# A minibinder against RsfS

The binder covers a patch of aromatic and aliphatic side chains, edged with charged ones, on the ribosomal silencing factor RsfS from a Bacillota bacterium. All structures and binding effects here are computed, and only experiments could confirm them.

Target sequence: MENSAQRGAKVAARAADWRKAEDVLILKMPEIMADTEYFVICSAPTDVQVRAIVNSITGAMADEGFEILRHEGRGTTNWVLLDYGNVVVHVFLEEDRRYYDLERLWADAERIAWA

Starting design, 75 residues: MVNYVEKANRFSKSAYDKAKNGEITIEEALEALAKRIDETAEEMKKEGIEFDSPQGISMLLIVRYYERRIKELGQ

Modelled complex:
């Protein structure tokens, strides 16, 4: 049985995928993190696509009743962070995803299927 | 441009590894971590990178993760 945080992560991932985000990934964060249960990470090759993906995610999450707490990187398209509390969504321009490489830093995190 | 997420990962993991292998005490590791965070904050401020930016938030999450792991060594 999935909890609210995992459901939210899947809503975000599916919204990103619907808008053709690349390499959509859900990471279950280590238990010791407590307050942050999931990362959702995705990317796109252009500014326009990043903005479209962010809009798709925020719309879908709002429709499902998830409250956004912080929206950082709003004026840019390199790296946008959408903070829903127990779910944090990262939408990257493709080159910035490779540069920051969060997946490597959190390599011990479990990857969650979401289709 | 400096990748502060990677920098924070390196210094945080280093402090953790040293405490884990007994090279320094848990208290020394936490103090070293706090000092490196303060230094990094000054560097980021000079570059115009805010702590409430995606990079700043992500950096602080990594630091918090290792801070908790260091404290866990004493339990």
């Amino acid at each position: 049985m999935e909890n609210s945080a995992q459901r939210g992560a899947k809503v975000a991932a599916r919204a990103a995928d619907w808008r053709k985000a690349e390499d959509v990934l859900i990471l279950k964060m280590p238990e010791i993190m407590a307050d942050t249960e999931y990362f959702v990470i995705c990317s796109a090759p252009t500014d326009v696509q990043v903005r479209a993906i962010v809009n798709s995610i925020t719309g879908a999450m709002a429709d499902e009743g998830f409250e956004i707490l912080r929206h950082e990187g709003r004026g840019t398209t390199n790296w946008v962070l959408l903070d829903y509390g127990n779910v944090v969504v990262h939408v990257f321009l493709e080159e910035d995803r490779r540069y920051y490489d969060l997946e490597r830093l959190w390599a011990d995190a479990e990857r969650i299927a979401w289709a | 441009m400096v990748n502060y997420v990677e920098k924070a990962n390196r210094f945080s993991k280093s402090a953790y590894d040293k405490a884990k292998n007994g090279e320094i005490t848990i208290e020394e590791a936490l103090e070293a971590l706090a000092k490196r965070i303060d230094e990094t904050a000054e560097e980021m401020k000079k570059e115009g990178i805010e702590f409430d930016s995606p990079q700043g938030i992500s950096m602080l999450l990594i630091v918090r993760y290792y801070e908790r792991r260091i404290k866990e060594l004493g339990q």

Binder helix 3 runs from target E72 and W79, past F39 and W106, to I32 and M33. The binder's N-terminus and helix 1 meet target Y99, Y100, R104 and L105. Each trial makes replacements in the parent, the best design so far, and is compared with it. Only improvements are carried forward.

## Along helix 3 and helix 1

Problem 1. Binder Q55 rests on target W79 and Y100, and binder L61 on target M33 and F39. Is predicted binding preserved, improved, or reduced following Q55F+L61N?

Solution. Greatly reduced. F55 keeps the same partners, while N61 retains only target M33. Placing a polar amide in a nonpolar patch may be costly, but neither replacement is tested alone.

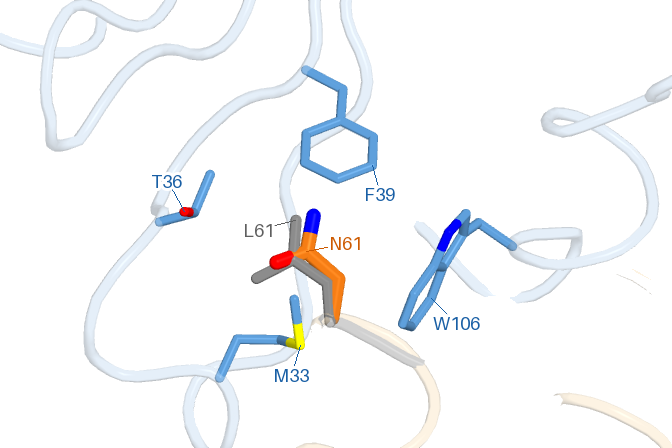
L61N near target M33, F39 and W106, with the old side chain gray, the new one orange and target residues blue. Only one of the repeated predictions is pictured each time, with dashes for its possible hydrogen bonds; the text counts only contacts that most of the models share.

Problem 2. Binder L61 touches target M33 and F39, while binder R68 hydrogen-bonds to the target backbone at I32 and M33. Is the L61P+R68Y variant predicted to bind more tightly or more loosely than the parent?

Solution. More loosely. P61 loses target F39, and Y68 lies against target I32 without the hydrogen bonds. Proline, which lacks a backbone NH, may also disturb helix 3.

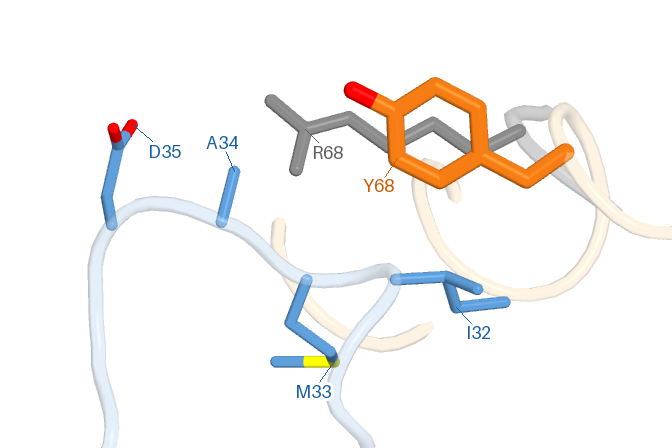
R68Y beside target I32, M33, A34 and D35.

Problem 3. Binder E6 forms a salt bridge with target R104, and binder Y65 nestles among target P30, I32, M33 and W106. Does E6T+Y65F improve predicted binding, or is it a liability?

Solution. Neither; it's neutral. T6 only grazes the target, while F65 keeps the tyrosine's neighbours. The salt bridge and the tyrosine hydroxyl seem dispensable in this combination.

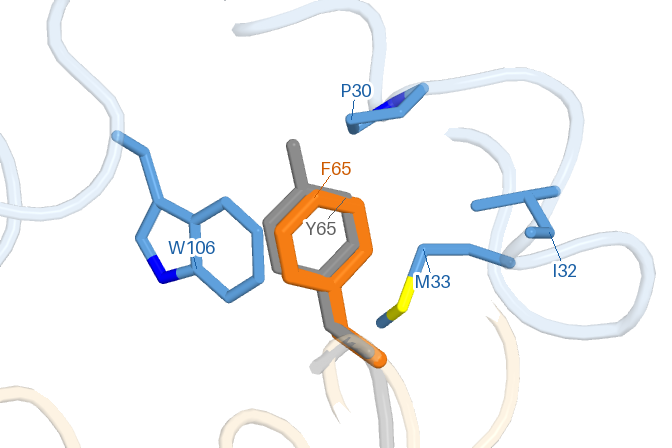
Y65F among target P30, I32, M33 and W106.

Problem 4. Binder N9, in helix 1, leans on target L105. Will N9Q let the binder engage the target more strongly in the prediction?

Solution. No, far less strongly. The variant cannot be placed reliably on the target, so no contacts explain why an extra methylene costs so much.

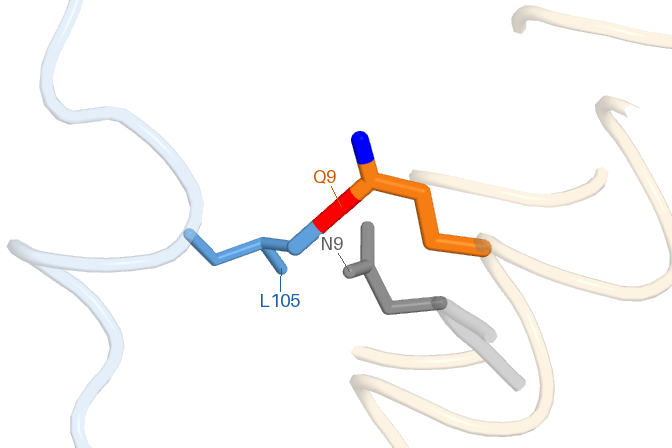
N9Q beside target L105.

## The edges at target I32 and Y99

Problem 5. Binder R68, late in helix 3, touches target I32 and hydrogen-bonds to the nearby backbone. Is predicted binding impaired by R68H?

Solution. No, it's preserved. H68 stays against target I32 without the hydrogen bonds, which perhaps offer little advantage over bonds to water.

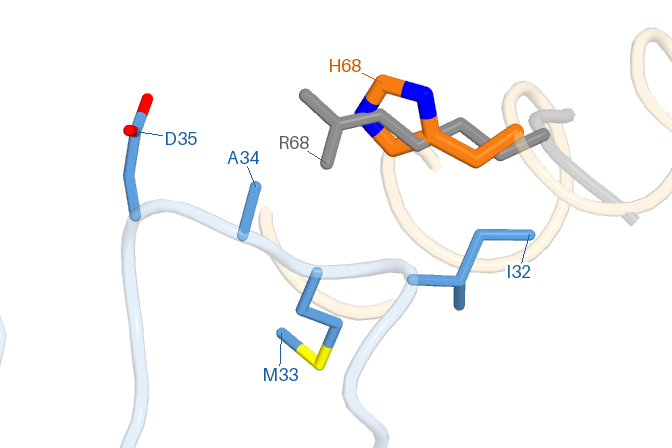
R68H beside target I32, M33, A34 and D35.

Problem 6. The parent still has R68 bonded to the backbone of target I32 and M33. What does R68Y alone do to predicted affinity?

Solution. Nothing meaningful; it holds steady. The ring lies against both target residues, possibly offsetting the lost hydrogen bonds. This points to L61P as the liability in trial 2.

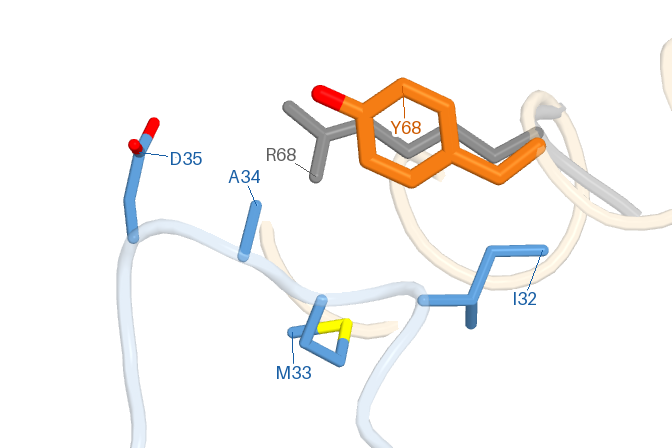
R68Y with target I32, M33, A34 and D35.

Problem 7. Binder N3, in the N-terminal loop, hydrogen-bonds with target Y99 and also touches Y100. Is predicted binding preserved, improved, or reduced following N3V?

Solution. Preserved. V3 contacts both tyrosines, though the hydrogen bonds from binder positions 1 and 3 disappear and binder V5 leaves target W79. Nonpolar contact may suffice in this parent.

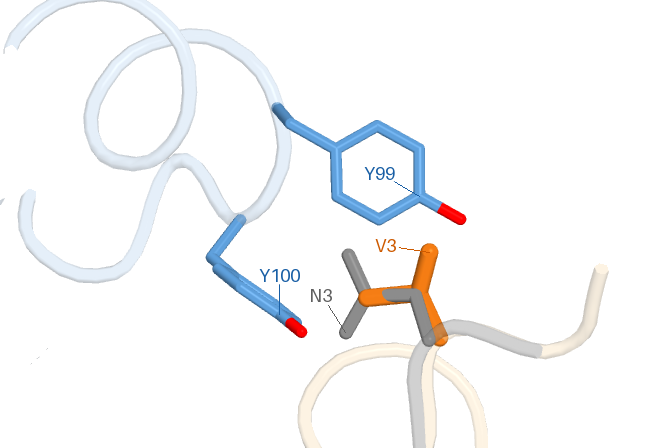
N3V beside target Y99 and Y100.

## Around target E72 and W79

Problem 8. Binder D52, in the loop before helix 3, sits near target E72, another negative charge. Is the D52Y variant expected to bind more tightly or more loosely?

Solution. Much more loosely. Y52 meets target E72 and W79 and hydrogen-bonds to the latter's backbone, but the binder docks differently. The original arrangement may not accommodate the ring.

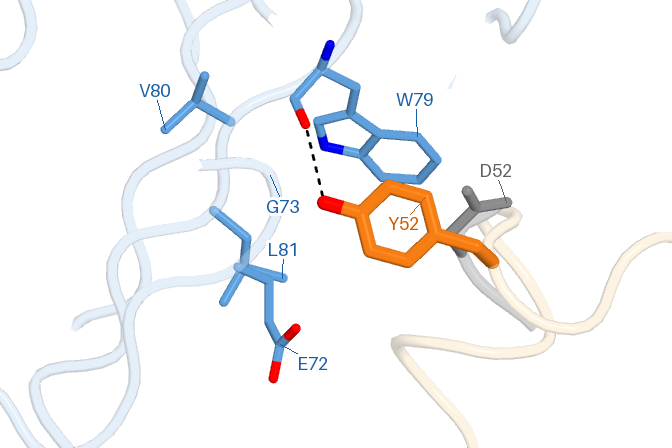
D52Y near target E72, W79 and L81, with the old binder superimposed on the new pose.

Problem 9. An amide of similar size would remove binder D52's charge beside target E72. Does D52N improve predicted binding, or is it a liability?

Solution. It's a serious liability. N52 hydrogen-bonds to target E72, which looks favorable, so the contacts do not explain the result.

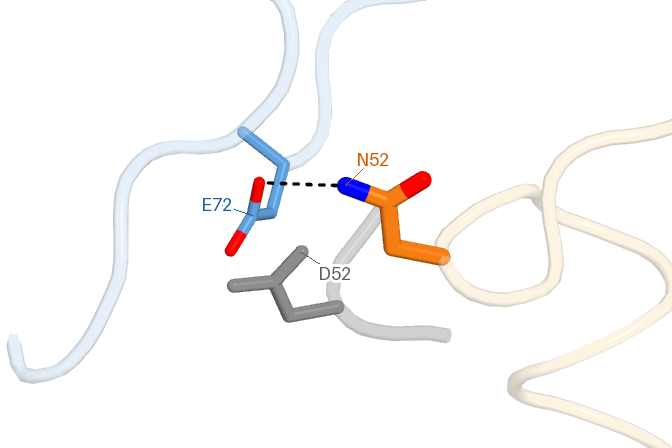
D52N beside target E72.

Problem 10. Binder V2, in the N-terminal loop, brushes target Y99, while binder I57, in helix 3, contacts target R70, E72 and L81. Will V2A+I57V let the modelled binder engage more strongly?

Solution. No, far less strongly. The binder sits differently, with V57 on target W79 and A2 lacking a stable partner. Isoleucine's extra carbon may help seat the helix, though V2A could contribute.

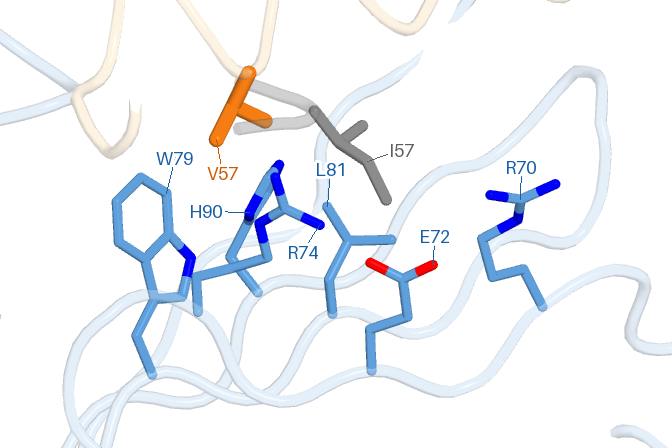
I57V near target R70, E72, W79 and L81.

Problem 11. Binder S58, in helix 3, sits against target W79. Is predicted binding impaired by S58Y?

Solution. Yes, impaired. Y58 reaches target F39, W79 and L102 and hydrogen-bonds to W106. However, binder I62 loses target W106, and binder V5 trades target L105 for Y100. The large ring probably gains its contacts at its neighbours' expense.

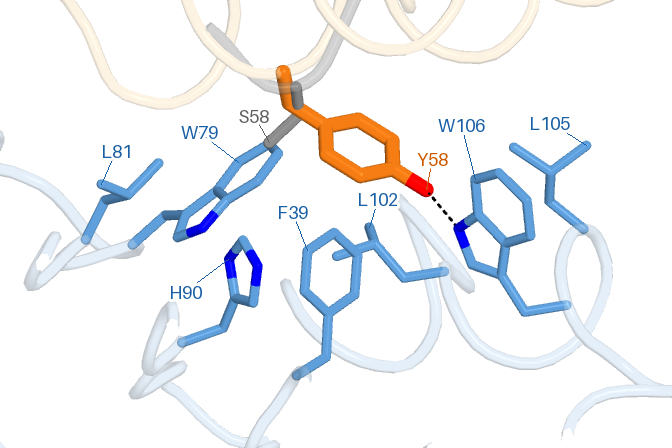
S58Y among target F39, W79, L102 and W106.

Problem 12. Binder V2 skims target Y99, and binder D52 remains near target E72. What does V2A+D52Q do to predicted affinity?

Solution. Lowers it sharply. The binding geometry changes, with A2 making no lasting contact and Q52 only brushing target W79 and Y100. Neither replacement is isolated, but trials 8 and 9 also suggest that this loop prefers aspartate.

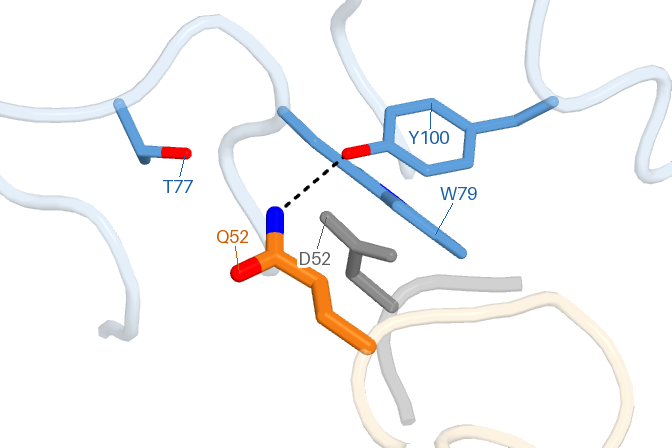
D52Q near target T77, W79 and Y100, with the old binder superimposed on the new pose.

## Across the nonpolar face

Problem 13. Binder V5, in helix 1, touches target W79 and L105, while binder R68 meets target I32 and M33. Is predicted binding preserved, improved, or reduced following V5F+R68W?

Solution. Greatly reduced, and no dependable bound arrangement emerges. Since position 68 tolerates other rings, crowding by F5 is plausible, but the bulkier tryptophan cannot be excluded.

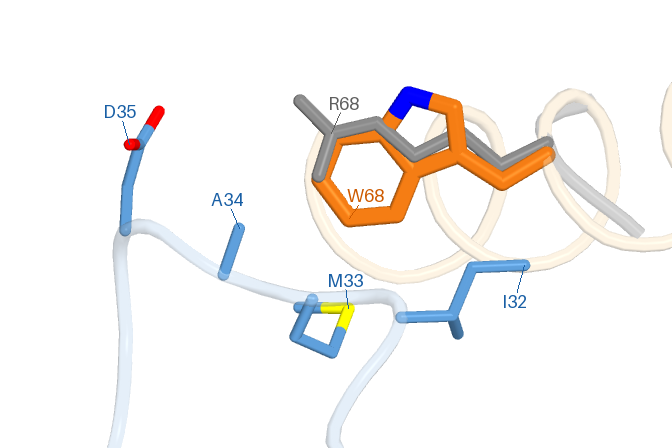
R68W near target I32, M33 and D35, with the variant superimposed on the parent's pose.

Problem 14. Binder P54, early in helix 3, fits against target E72, G73, W79 and L81. Is the P54F variant predicted to bind more tightly or more loosely?

Solution. Far more loosely, and its placement is uncertain. Compact proline suits the start of a helix, and phenylalanine probably overfills this space.

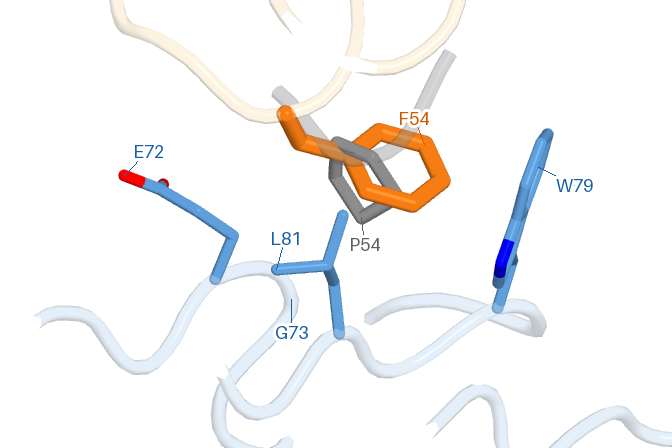
P54F among target E72, G73, W79 and L81.

Problem 15. Binder L61, midway along helix 3, contacts target M33 and F39. Does L61M improve predicted binding, or is it a liability?

Solution. It improves predicted binding, and this variant becomes the parent. M61 gives up target M33 but keeps F39, the reverse of N61 and P61. Flexible, nonpolar methionine may fit that aromatic ring better than branched leucine does.

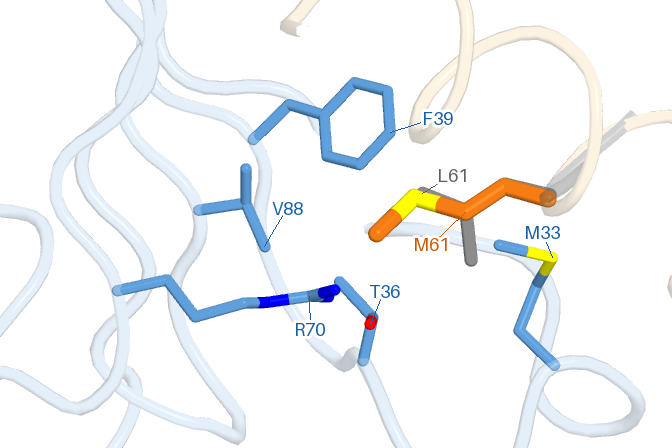
L61M near target M33, F39 and V88.

## From target D96 and W106 to I32

Problem 16. The backbone of binder M1 hydrogen-bonds to target Y99, and binder I62, in helix 3, now touches only target W106. Will M1R+I62M let the modelled binder engage more strongly?

Solution. Yes, more strongly, and both replacements join the parent. R1 keeps the hydrogen bond, lies along target Y99 and forms a salt bridge with target D96. M62 spans target L105 and W106. Binder N3, V5 and E6 gain contacts with target Y100, L102 and L105 respectively, though V5 leaves W79. Charge pairing, fuller packing or both may be responsible.

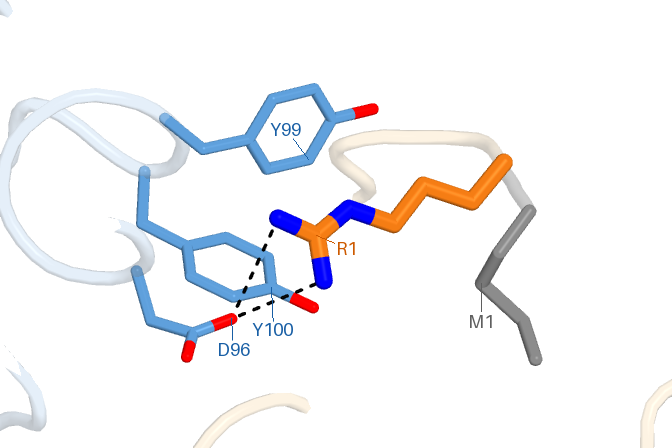
M1R beside target D96, Y99 and Y100.

Problem 17. Binder N3 now hydrogen-bonds with target Y99 and Y100, and binder R68 pairs with target D35 as well as contacting I32 and M33. Is predicted binding impaired by N3V+R68V?

Solution. Yes, severely. The binder shifts, V3 has no consistent partner, and V68 keeps only target I32. Binder R1 loses its salt bridge, V5 its contact with target L102, and Q55 its hydrogen bond to target Y100. Although N3V is neutral in trial 7, removing polar anchors at both edges of this parent may be too much.

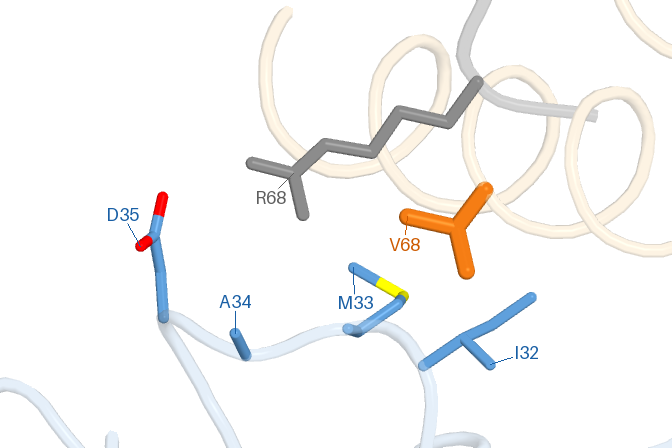
R68V beside target I32, M33, A34 and D35.

## The whole interface

The best design is M1R+L61M+I62M, which has a confidently modelled interface and is predicted to bind better than the start.

Final sequence: RVNYVEKANRFSKSAYDKAKNGEITIEEALEALAKRIDETAEEMKKEGIEFDSPQGISMLMMVRYYERRIKELGQ

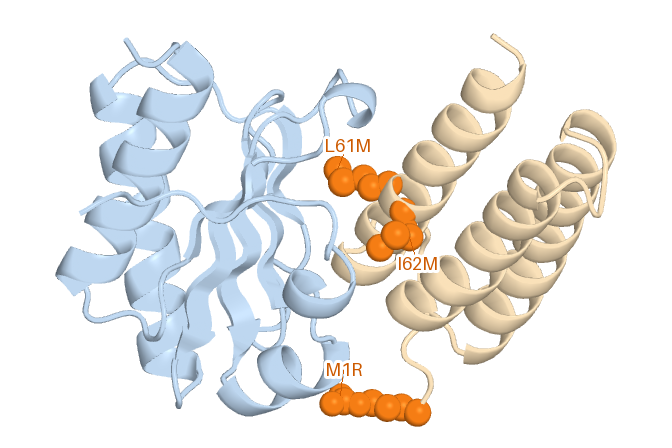
The final complex, with the target pale blue, the binder pale orange and the side chains of M1R+L61M+I62M as orange spheres.

The predictions favor a binder whose helix 3 carries the interface: compact P54 and S58 against target W79, I57 against target L81, and methionine at 61 against target F39. They also favor M62, over target L105 and W106, together with a positive R1 near target D96. At the target's I32 edge, binder position 65 appears to accept tyrosine or phenylalanine, and position 68 takes arginine, histidine or tyrosine, at least in the starting design.

They disfavor large rings at binder positions 54 and 58, and possibly 5, as well as proline and perhaps polar residues at 61. They also argue against lengthening N9, or turning N3 and R68 into valines together. Binder D52 is best kept, despite the like charge it faces.